# Editing an antibody Fv against L-rhamnose mutarotase

The target, L-rhamnose mutarotase from Sphingomonadaceae: MREVFMLDLADEALAAAYEDWHRPGRVPAGVLADIVGSGITVMEIYRAGDRLVMITETSGEVPAGDRVASEASAEWEKRMDAFQKPLPGAPPGVKWLRAQPIFDLADHINTKEMP

The starting Fv: VH: QITLKESGPTLVKPTQTLTLTCTVSGFSLTSNIVHWIRQPPGKALEWLGVIFAGGYKSYNAAFMSRLTITKDNSKNQVVLTMNNMDPVDTATYYCARENPVLFNIDYWGQGTLVTVSS VL: DIQMTQSPSSLSASVGDRVTITCKASQDIANFVAWYQQKPGKAPKLLIYDADTSATGVPDRFSGSGYGTDFTFTISSLQPEDIATYFCQQQLFPPLTFGQGTKLEIK

Modelled complex:
Amino acid sequence: MREVFMLDLADEALAAAYEDWHRPGRVPAGVLADIVGSGITVMEIYRAGDRLVMITETSGEVPAGDRVASEASAEWEKRMDAFQKPLPGAPPGVKWLRAQPIFDLADHINTKEMP
Amino acid sequence: QITLKESGPTLVKPTQTLTLTCTVSGFSLTSNIVHWIRQPPGKALEWLGVIFAGGYKSYNAAFMSRLTITKDNSKNQVVLTMNNMDPVDTATYYCARENPVLFNIDYWGQGTLVTVSS
Amino acid sequence: DIQMTQSPSSLSASVGDRVTITCKASQDIANFVAWYQQKPGKAPKLLIYDADTSATGVPDRFSGSGYGTDFTFTISSLQPEDIATYFCQQQLFPPLTFGQGTKLEIK
């Protein structure tokens, strides 16, 4: 299942630092293990100006029971708070706002519609 | 017990290459981050660069053209190589561990003074 | 590069005094600031990270505060063993940069 999430940087001036913190080897192994352990098989983050877009794909099977974030993930998210600003209208406590799908070309391509 | 120790020559001639070895104990280089930092006599600390757990490196642009950081995880060693040494490079050289969870630089070696002189 | 401007450059105080050292960043660095103590001939020792969080084993008399560009380090009651040079350091973005230091002496 593919999902799309949105978030802003607190200031576009933080963009270079934010990207540097996500370089290979910079993200702690415990954070990566938590991502994989939650069933995520793809995670990509894109930036345009101060807007961030995260795309995830999951294996379709959600692990049984709730996973508890490791100390590494808790410290990482605390660090990320300094960079990040929730979108206007995001519910309290939500940083990465799930975007609603509004158009998928596959839903509109119908071979029966070809005269 | 976490320790870091810098070793190598204490006197280098101008234009020569400096090689320093940081030997670590009490933590694994496969899961921890090591910085190289120097301090010229009577001056502020200068960050030289870092090697991450996975082997990715980042260097201070001021030294990038003549600086190399490598490591051997099985020998618990991180190696600094700096080409074309100049008298202005005279400093105490430190290696230091960054905690991979808290991101603080919490353990430093005792440092080694390197003098660059004819 | 992010410059860290520290003041004062030197300070003389009596045992029991409250000591305050400031550090100003050349740009907004959020709370990505650490403070170190360095005694003559020794390596720096981490005291405070993330602007206000004490490192393990650091006495309660050492504290830090600030967010953005202006940061303060405080020794609430100066002890004889606190004679040292103190440095701030930013960790937002490479190159990591340090203040020039504040040399603290006992009157």

All structures and binding outcomes here are computed predictions, and none comes from an assay. Numbering is sequential along each chain, and residues without a heavy-chain or light-chain label belong to the target.

The site combines helical surfaces with a loop running through Arg23, Arg26 and Pro28. Heavy-chain Phe103 sits among Trp21, Pro28, Trp76 and Arg79, while light-chain Leu92 covers a nonpolar patch formed by Leu14, Ala17 and Phe83. Salt bridges join heavy-chain Glu98 to Arg26 and light-chain Asp50 to Arg79.

## Step 1: light-chain p.Leu92Tyr

Following light-chain p.Leu92Tyr, the Fv is predicted to bind more strongly. This CDR-L3 position still touches Ala17 and Phe83 and keeps its backbone hydrogen bond to Trp21. It loses Leu14, and heavy-chain Leu102 loses its backbone bond to Arg79. An aromatic ring may suit the patch, although the contacts alone do not explain the gain. The edit is carried forward.

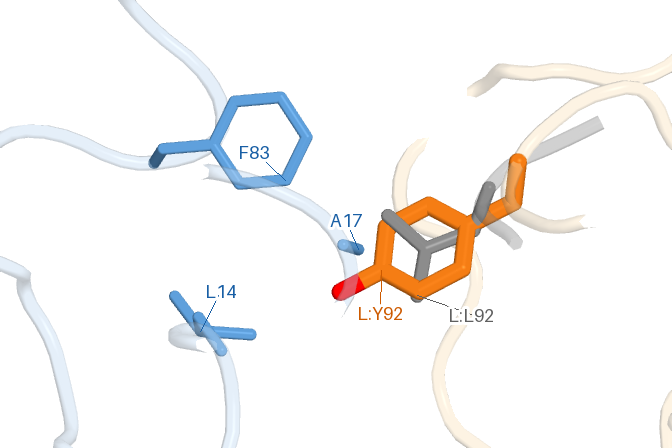
Light-chain p.Leu92Tyr beside Leu14, Ala17 and Phe83, with the old side chain gray, the new one orange and target residues blue. The close-ups each come from a single predicted structure, whose polar contacts are dashed; the text goes by what most predictions agree on, which may be fewer bonds.

## Step 2: heavy-chain p.Glu98Leu/p.Phe103Leu

Under heavy-chain p.Glu98Leu/p.Phe103Leu, predicted affinity goes down sharply. These CDR-H3 edits remove the charge that pairs with Arg26 and shrink the side chain lying against Trp21 and Trp76. The variant cannot be placed reliably on the target, and this step does not separate the two effects. The pair is dropped.

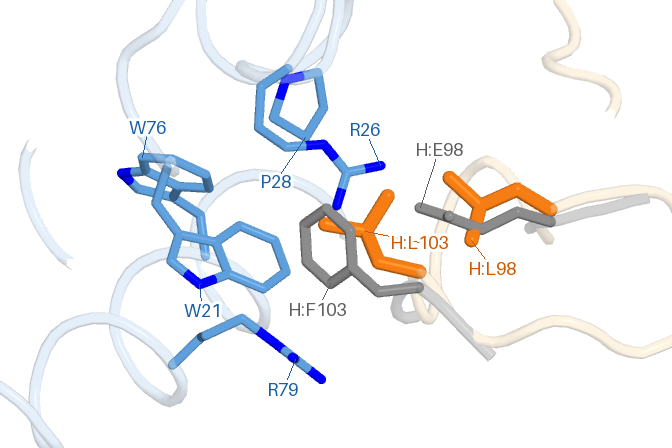
Heavy-chain p.Glu98Leu/p.Phe103Leu laid onto the earlier design's pose, with Trp21, Arg26, Pro28, Trp76 and Arg79.

## Step 3: light-chain p.Phe93Ile

In modelled binding, the light-chain p.Phe93Ile variant is severely impaired. The original CDR-L3 ring rests on Ala16, Ala17 and Asp20. A flat ring plausibly covers this helical face better than a branched side chain, but no dependable model shows where isoleucine would lie. Phenylalanine stays.

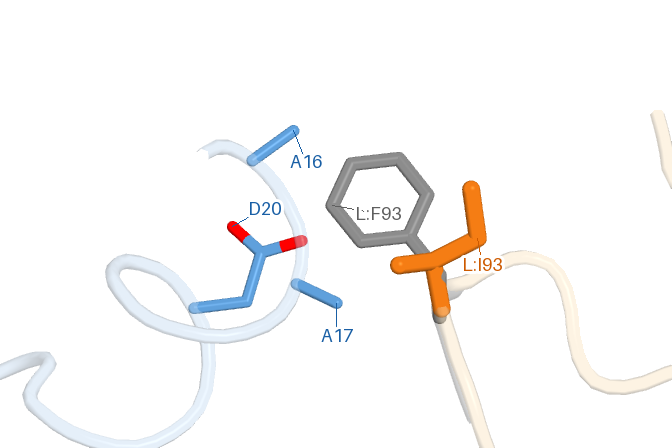
Light-chain p.Phe93Ile beside Ala16, Ala17 and Asp20.

## Step 4: heavy-chain p.Phe103Leu

Following heavy-chain p.Phe103Leu alone, the Fv is expected to bind more strongly. Leucine reaches Trp21, Pro28, Trp76 and Arg79 as phenylalanine does, and heavy-chain Leu102 regains its backbone bond to Arg79. The smaller side chain may let the loop settle more comfortably. The result also points to the removal of heavy-chain Glu98 as the likely liability in step 2. This leucine joins the best design so far.

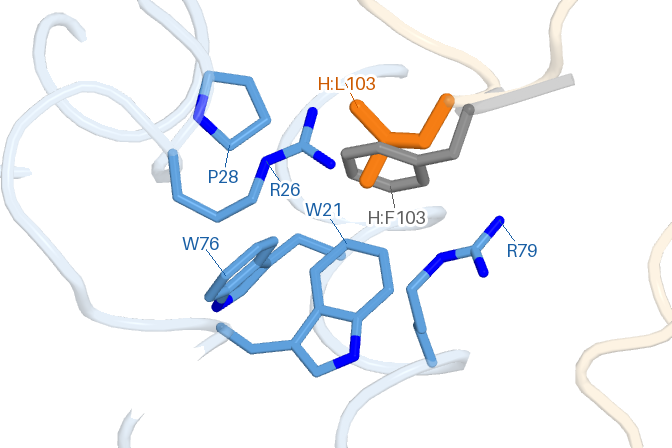
Heavy-chain p.Phe103Leu among Trp21, Arg26, Pro28, Trp76 and Arg79.

## Step 5: heavy-chain p.Phe52Ser/light-chain p.Tyr92Val

Under heavy-chain p.Phe52Ser/light-chain p.Tyr92Val, computed affinity falls steeply. The serine in CDR-H2 keeps the former ring's contacts with Gly25 and Arg26 and adds a hydrogen bond to the Pro24 backbone. The valine trades Ala17 for Arg79. The whole Fv shifts, reaching Lys78 but losing the hydrogen bonds that heavy-chain Lys57 and heavy-chain Ser58 make to Arg23 in the best design so far. Neither edit can be blamed alone, and neither is kept.

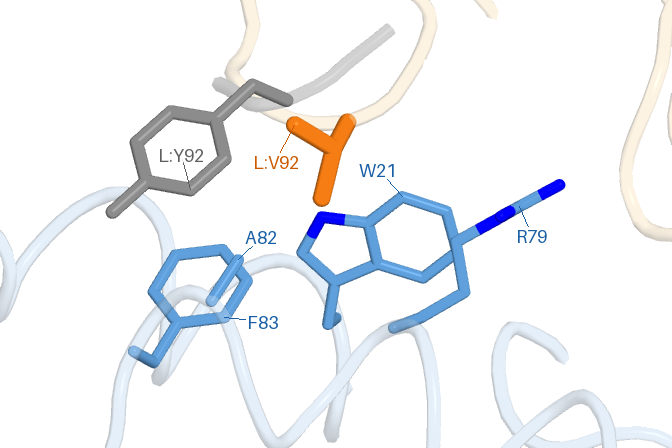
Light-chain p.Tyr92Val near Trp21, Arg79, Ala82 and Phe83, with the old binder laid onto the new pose.

## Step 6: light-chain p.Tyr92Ile

For the light-chain p.Tyr92Ile variant, predicted binding is greatly impaired. Isoleucine keeps Phe83 and the backbone bond to Trp21, but leaves Ala17 to lean on Trp21 and Arg79. Light-chain Phe32 loses Trp21, and the hydrogen bonds around Arg23 rearrange. A shorter, β-branched side chain probably spans the patch less well, and tyrosine is retained.

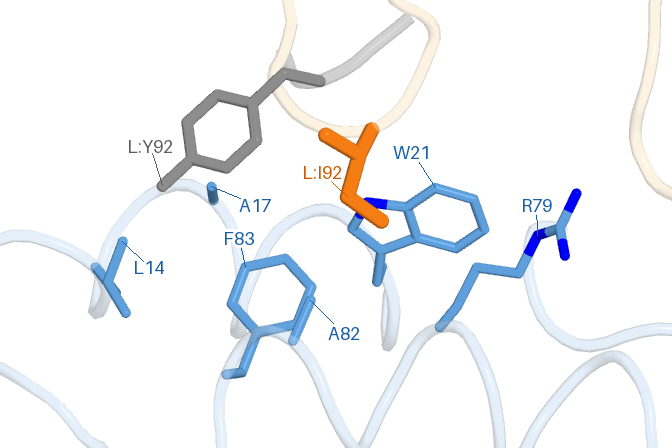
Light-chain p.Tyr92Ile with Leu14, Ala17, Trp21, Arg79, Ala82 and Phe83.

## Step 7: heavy-chain p.Phe52His/p.Leu103Phe

Following heavy-chain p.Phe52His/p.Leu103Phe, the Fv is predicted to bind far more weakly. Histidine puts a more polar ring at the position facing Gly25 and Arg26, while phenylalanine reverses step 4. Both may contribute, but without a trustworthy pose the new contacts are unknown. Both edits are set aside.

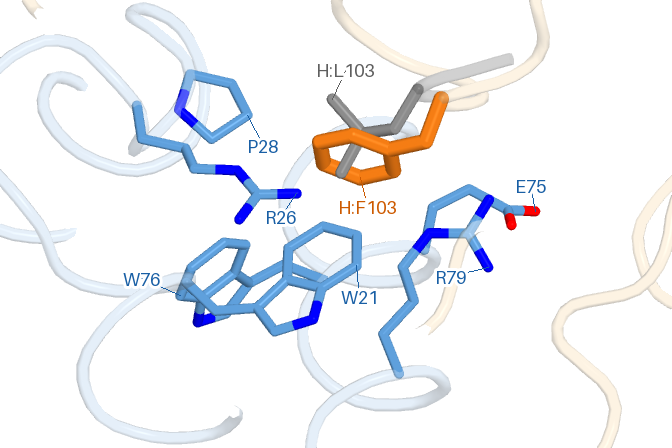
Heavy-chain p.Leu103Phe with Trp21, Arg26, Pro28, Glu75, Trp76 and Arg79.

## Step 8: heavy-chain p.Leu103Ile/light-chain p.Ala30Ser

Under heavy-chain p.Leu103Ile/light-chain p.Ala30Ser, expected affinity drops sharply. Isoleucine moves the branch point toward the backbone, which may fit poorly between Pro28 and Trp76. Serine adds a hydroxyl in CDR-L1, where alanine only grazes Ala82. The modelled complex is too uncertain to favor either explanation, and the pair is discarded.

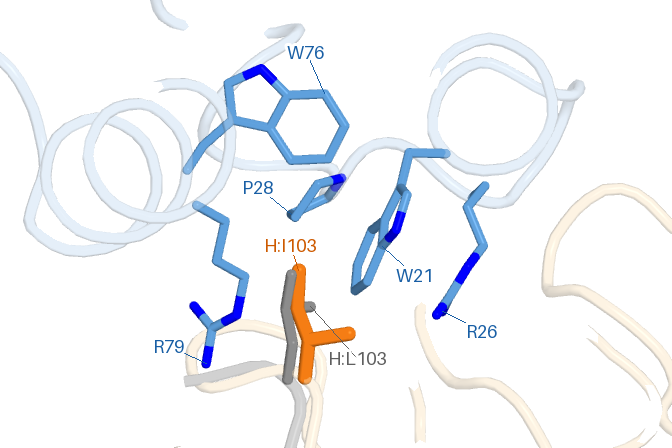
Heavy-chain p.Leu103Ile with Trp21, Arg26, Pro28, Trp76 and Arg79.

## Step 9: heavy-chain p.Val101Lys

In computed binding, the heavy-chain p.Val101Lys variant is badly impaired. Valine lies against Glu71 and Ala72, so a positive charge might seem welcome. Yet lysine forms no salt bridge and merely brushes Pro28. The Fv moves, and CDR-H2 loses contacts with Arg23, Pro24 and Gly25. A nearby acid evidently does not guarantee an ion pair. Valine stays.

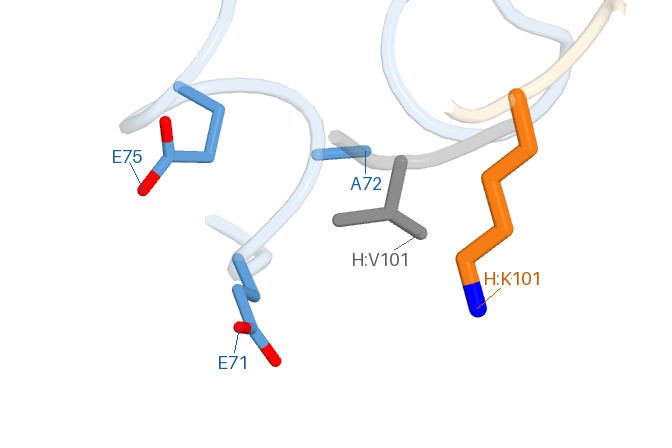
Heavy-chain p.Val101Lys with Glu71, Ala72 and Glu75.

## Step 10: heavy-chain p.Tyr56Asp/light-chain p.Ala30Leu

Following heavy-chain p.Tyr56Asp/light-chain p.Ala30Leu, the Fv is predicted to bind more strongly. Aspartate preserves the tyrosine's contacts with Pro24 and Gly25. Leucine reaches Leu14, Ala82 and Phe83, whereas alanine scarcely meets Ala82. Light-chain Tyr92 also gains Leu14, while light-chain Phe32 gives up Ala82. Fuller coverage of the nonpolar patch is a plausible cause, though an acid near the arginine-bearing loop may help too. Neither edit is tested alone, and both are carried forward.

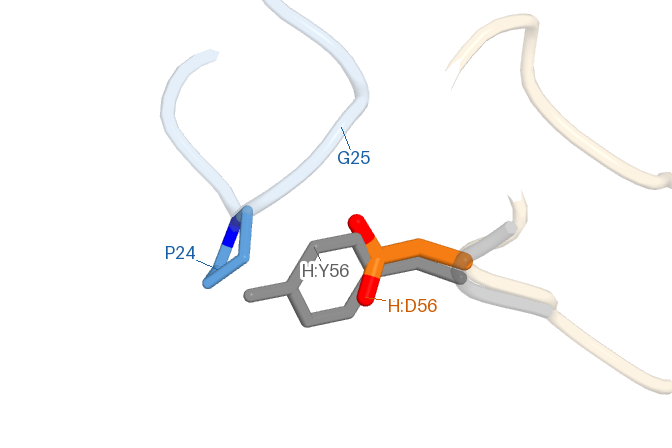
Heavy-chain p.Tyr56Asp beside Pro24 and Gly25.

## Step 11: heavy-chain p.Ser58Asp/p.Leu103Tyr

Under heavy-chain p.Ser58Asp/p.Leu103Tyr, modelled affinity goes down greatly. Aspartate turns serine's hydrogen bond with Arg23 into a salt bridge, but lies close to the like charge of Asp20. Tyrosine adds Trp21, Glu75 and a hydrogen bond to the Ala72 backbone to the leucine's current contacts with Pro28, Trp76 and Arg79. Elsewhere, light-chain Tyr92 loses its backbone bond to Trp21. Repulsion, crowding or both may outweigh the additions, and the pair is dropped.

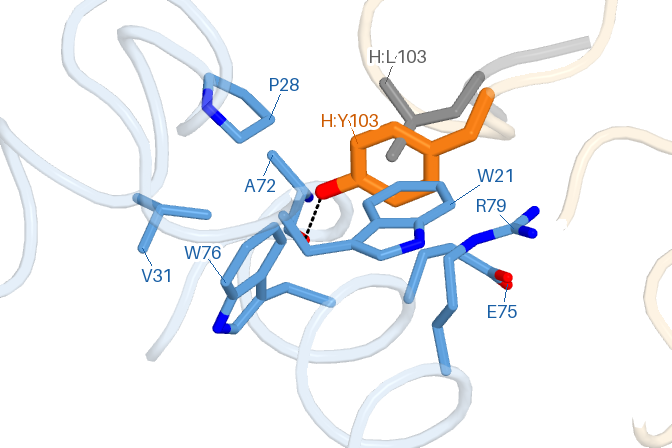
Heavy-chain p.Leu103Tyr among Trp21, Pro28, Ala72, Glu75, Trp76 and Arg79.

## Step 12: heavy-chain p.Leu102Glu/p.Leu103Tyr

For the heavy-chain p.Leu102Glu/p.Leu103Tyr variant, predicted binding is severely impaired. Glutamate keeps the backbone bond to Arg79, but gives up leucine's contact with Glu75 and brings negative charge near Glu71. Tyrosine again adds Trp21 and Glu75, and light-chain Tyr92 again loses its bond to Trp21. The recurrence suggests that the added bulk disturbs the neighboring chain, although both variants also carry a possible charge clash. Neither edit is kept.

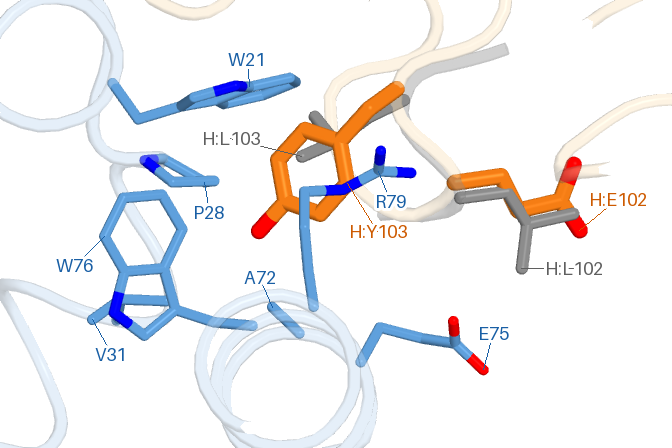
Heavy-chain p.Leu102Glu/p.Leu103Tyr with Trp21, Pro28, Ala72, Glu75, Trp76 and Arg79.

## Step 13: light-chain p.Tyr92Ile

Following light-chain p.Tyr92Ile, now alongside the step 10 edits, the Fv is expected to bind much more weakly. Isoleucine holds Ala17 and Phe83 but loses Leu14 and the backbone bond to Trp21. Heavy-chain Asp56 gains a salt bridge to Arg23, while heavy-chain Glu98 loses its bridge to Arg26. The added light-chain Leu30 apparently cannot compensate for the missing ring, so tyrosine remains.

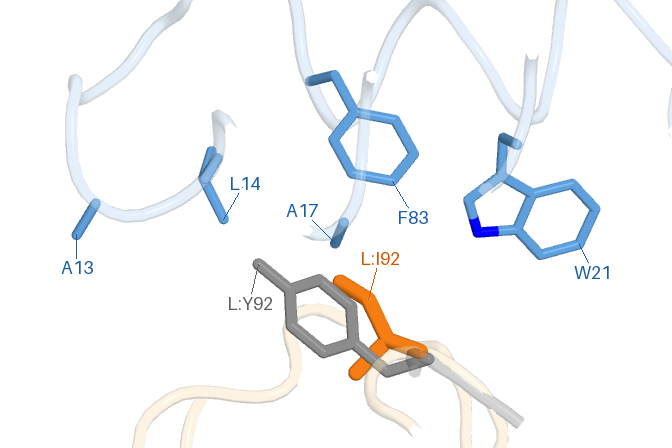
Light-chain p.Tyr92Ile beside Ala13, Leu14, Ala17, Trp21 and Phe83.

## Step 14: heavy-chain p.Val101Ile

Under heavy-chain p.Val101Ile, computed affinity holds roughly steady. Isoleucine keeps Glu71 and Ala72 and also reaches Glu75. It shares valine's nonpolar, β-branched character, which probably explains the tolerance, but the extra contact brings no clear benefit. The best design so far keeps valine.

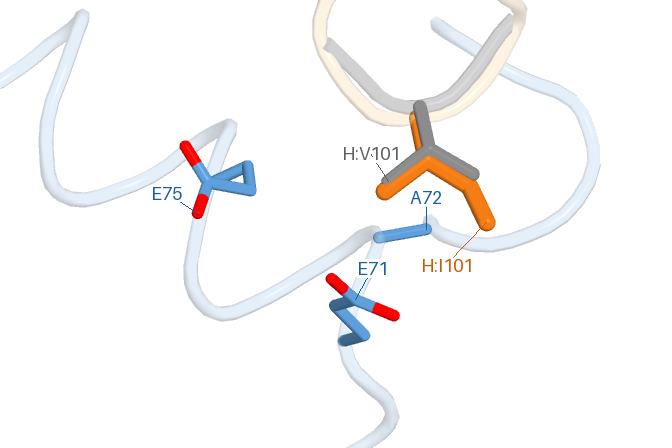
Heavy-chain p.Val101Ile beside Glu71, Ala72 and Glu75.

## Step 15: light-chain p.Tyr92Val

In modelled binding, the light-chain p.Tyr92Val variant is heavily impaired. Valine retains only Phe83, losing Leu14, Ala17 and the backbone bond to Trp21. Light-chain Phe32 also parts from Trp21, and light-chain Asp50 approaches the like charge of Glu75. As with isoleucine, insufficient reach is a likely explanation. The edit is not kept.

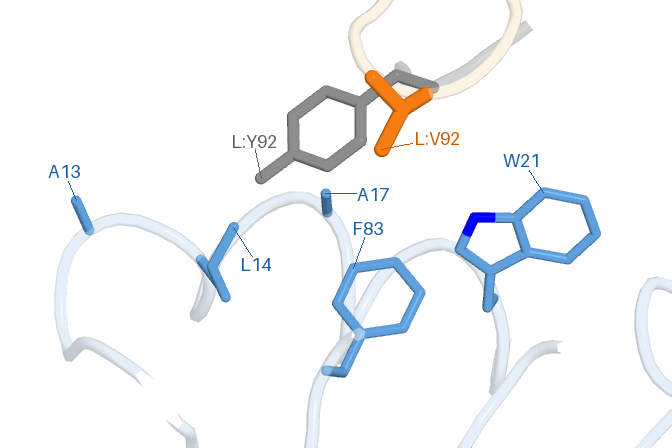
Light-chain p.Tyr92Val with Ala13, Leu14, Ala17, Trp21 and Phe83.

## Step 16: heavy-chain p.Leu103Asp

Following heavy-chain p.Leu103Asp, the Fv is predicted to bind far more weakly. Aspartate forms a salt bridge with Arg79 and touches Trp21, but abandons Pro28 and Trp76. The ion pair probably cannot repay the lost packing and the cost of stripping water from a carboxylate in a largely nonpolar pocket. Leucine stays.

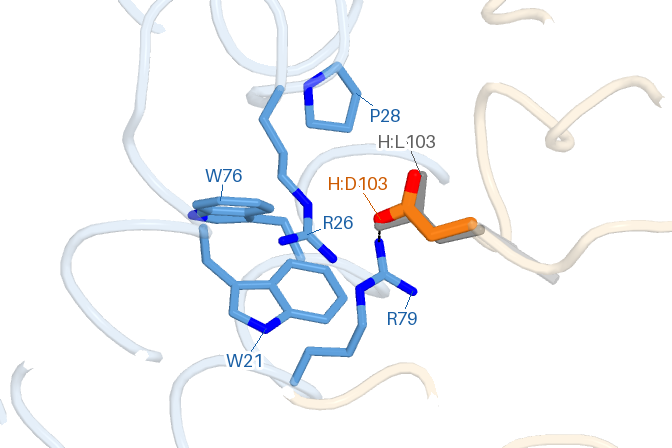
Heavy-chain p.Leu103Asp among Trp21, Arg26, Pro28, Trp76 and Arg79.

## The resulting design

The best design overall comes from step 10 and is predicted to bind far more strongly than the starting Fv, with a confidently modelled interface. It carries heavy-chain p.Tyr56Asp/p.Phe103Leu and light-chain p.Ala30Leu/p.Leu92Tyr.

Its sequence: VH: QITLKESGPTLVKPTQTLTLTCTVSGFSLTSNIVHWIRQPPGKALEWLGVIFAGGDKSYNAAFMSRLTITKDNSKNQVVLTMNNMDPVDTATYYCARENPVLLNIDYWGQGTLVTVSS VL: DIQMTQSPSSLSASVGDRVTITCKASQDILNFVAWYQQKPGKAPKLLIYDADTSATGVPDRFSGSGYGTDFTFTISSLQPEDIATYFCQQQYFPPLTFGQGTKLEIK

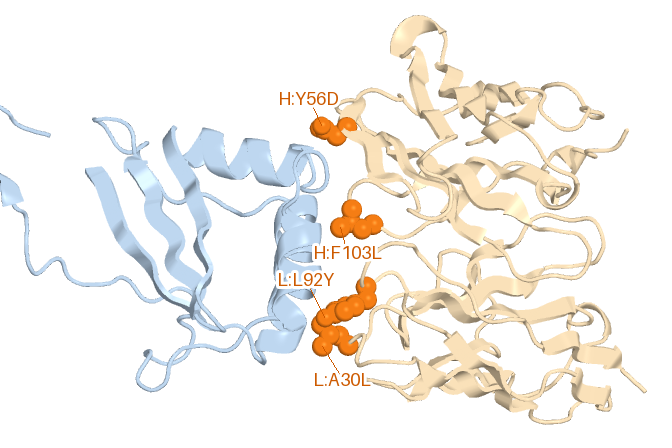
The whole final complex, with the target pale blue, the binder pale orange and the side chains that differ from the start as orange spheres.

## What this target wants from a binder

On the light chain, the predictions favor broad coverage of the helices: tyrosine at position 92 across Leu14, Ala17 and Phe83, and phenylalanine at 93 over Ala16, Ala17 and Asp20. Light-chain Leu30 extends this coverage, although its benefit is seen only together with heavy-chain Asp56.

On the heavy chain, they favor a medium-sized nonpolar side chain at position 103, with leucine ahead of phenylalanine, and either valine or isoleucine at 101. The favored model also supplies partners for the site's arginines: heavy-chain Glu98 for Arg26, light-chain Asp50 for Arg79, and heavy-chain Ser58 and the heavy-chain Lys57 backbone for Arg23.

The predictions disfavor β-branched replacements for the rings at light-chain 92 and 93, lysine at heavy-chain 101 and aspartate at heavy-chain 103. Paired edits argue, less conclusively, against replacing heavy-chain Phe52, placing tyrosine or isoleucine at heavy-chain 103, or adding acids near Asp20 and Glu71. At this site, predicted binding appears to reward a well-fitted side chain more than an extra salt bridge or hydrogen bond.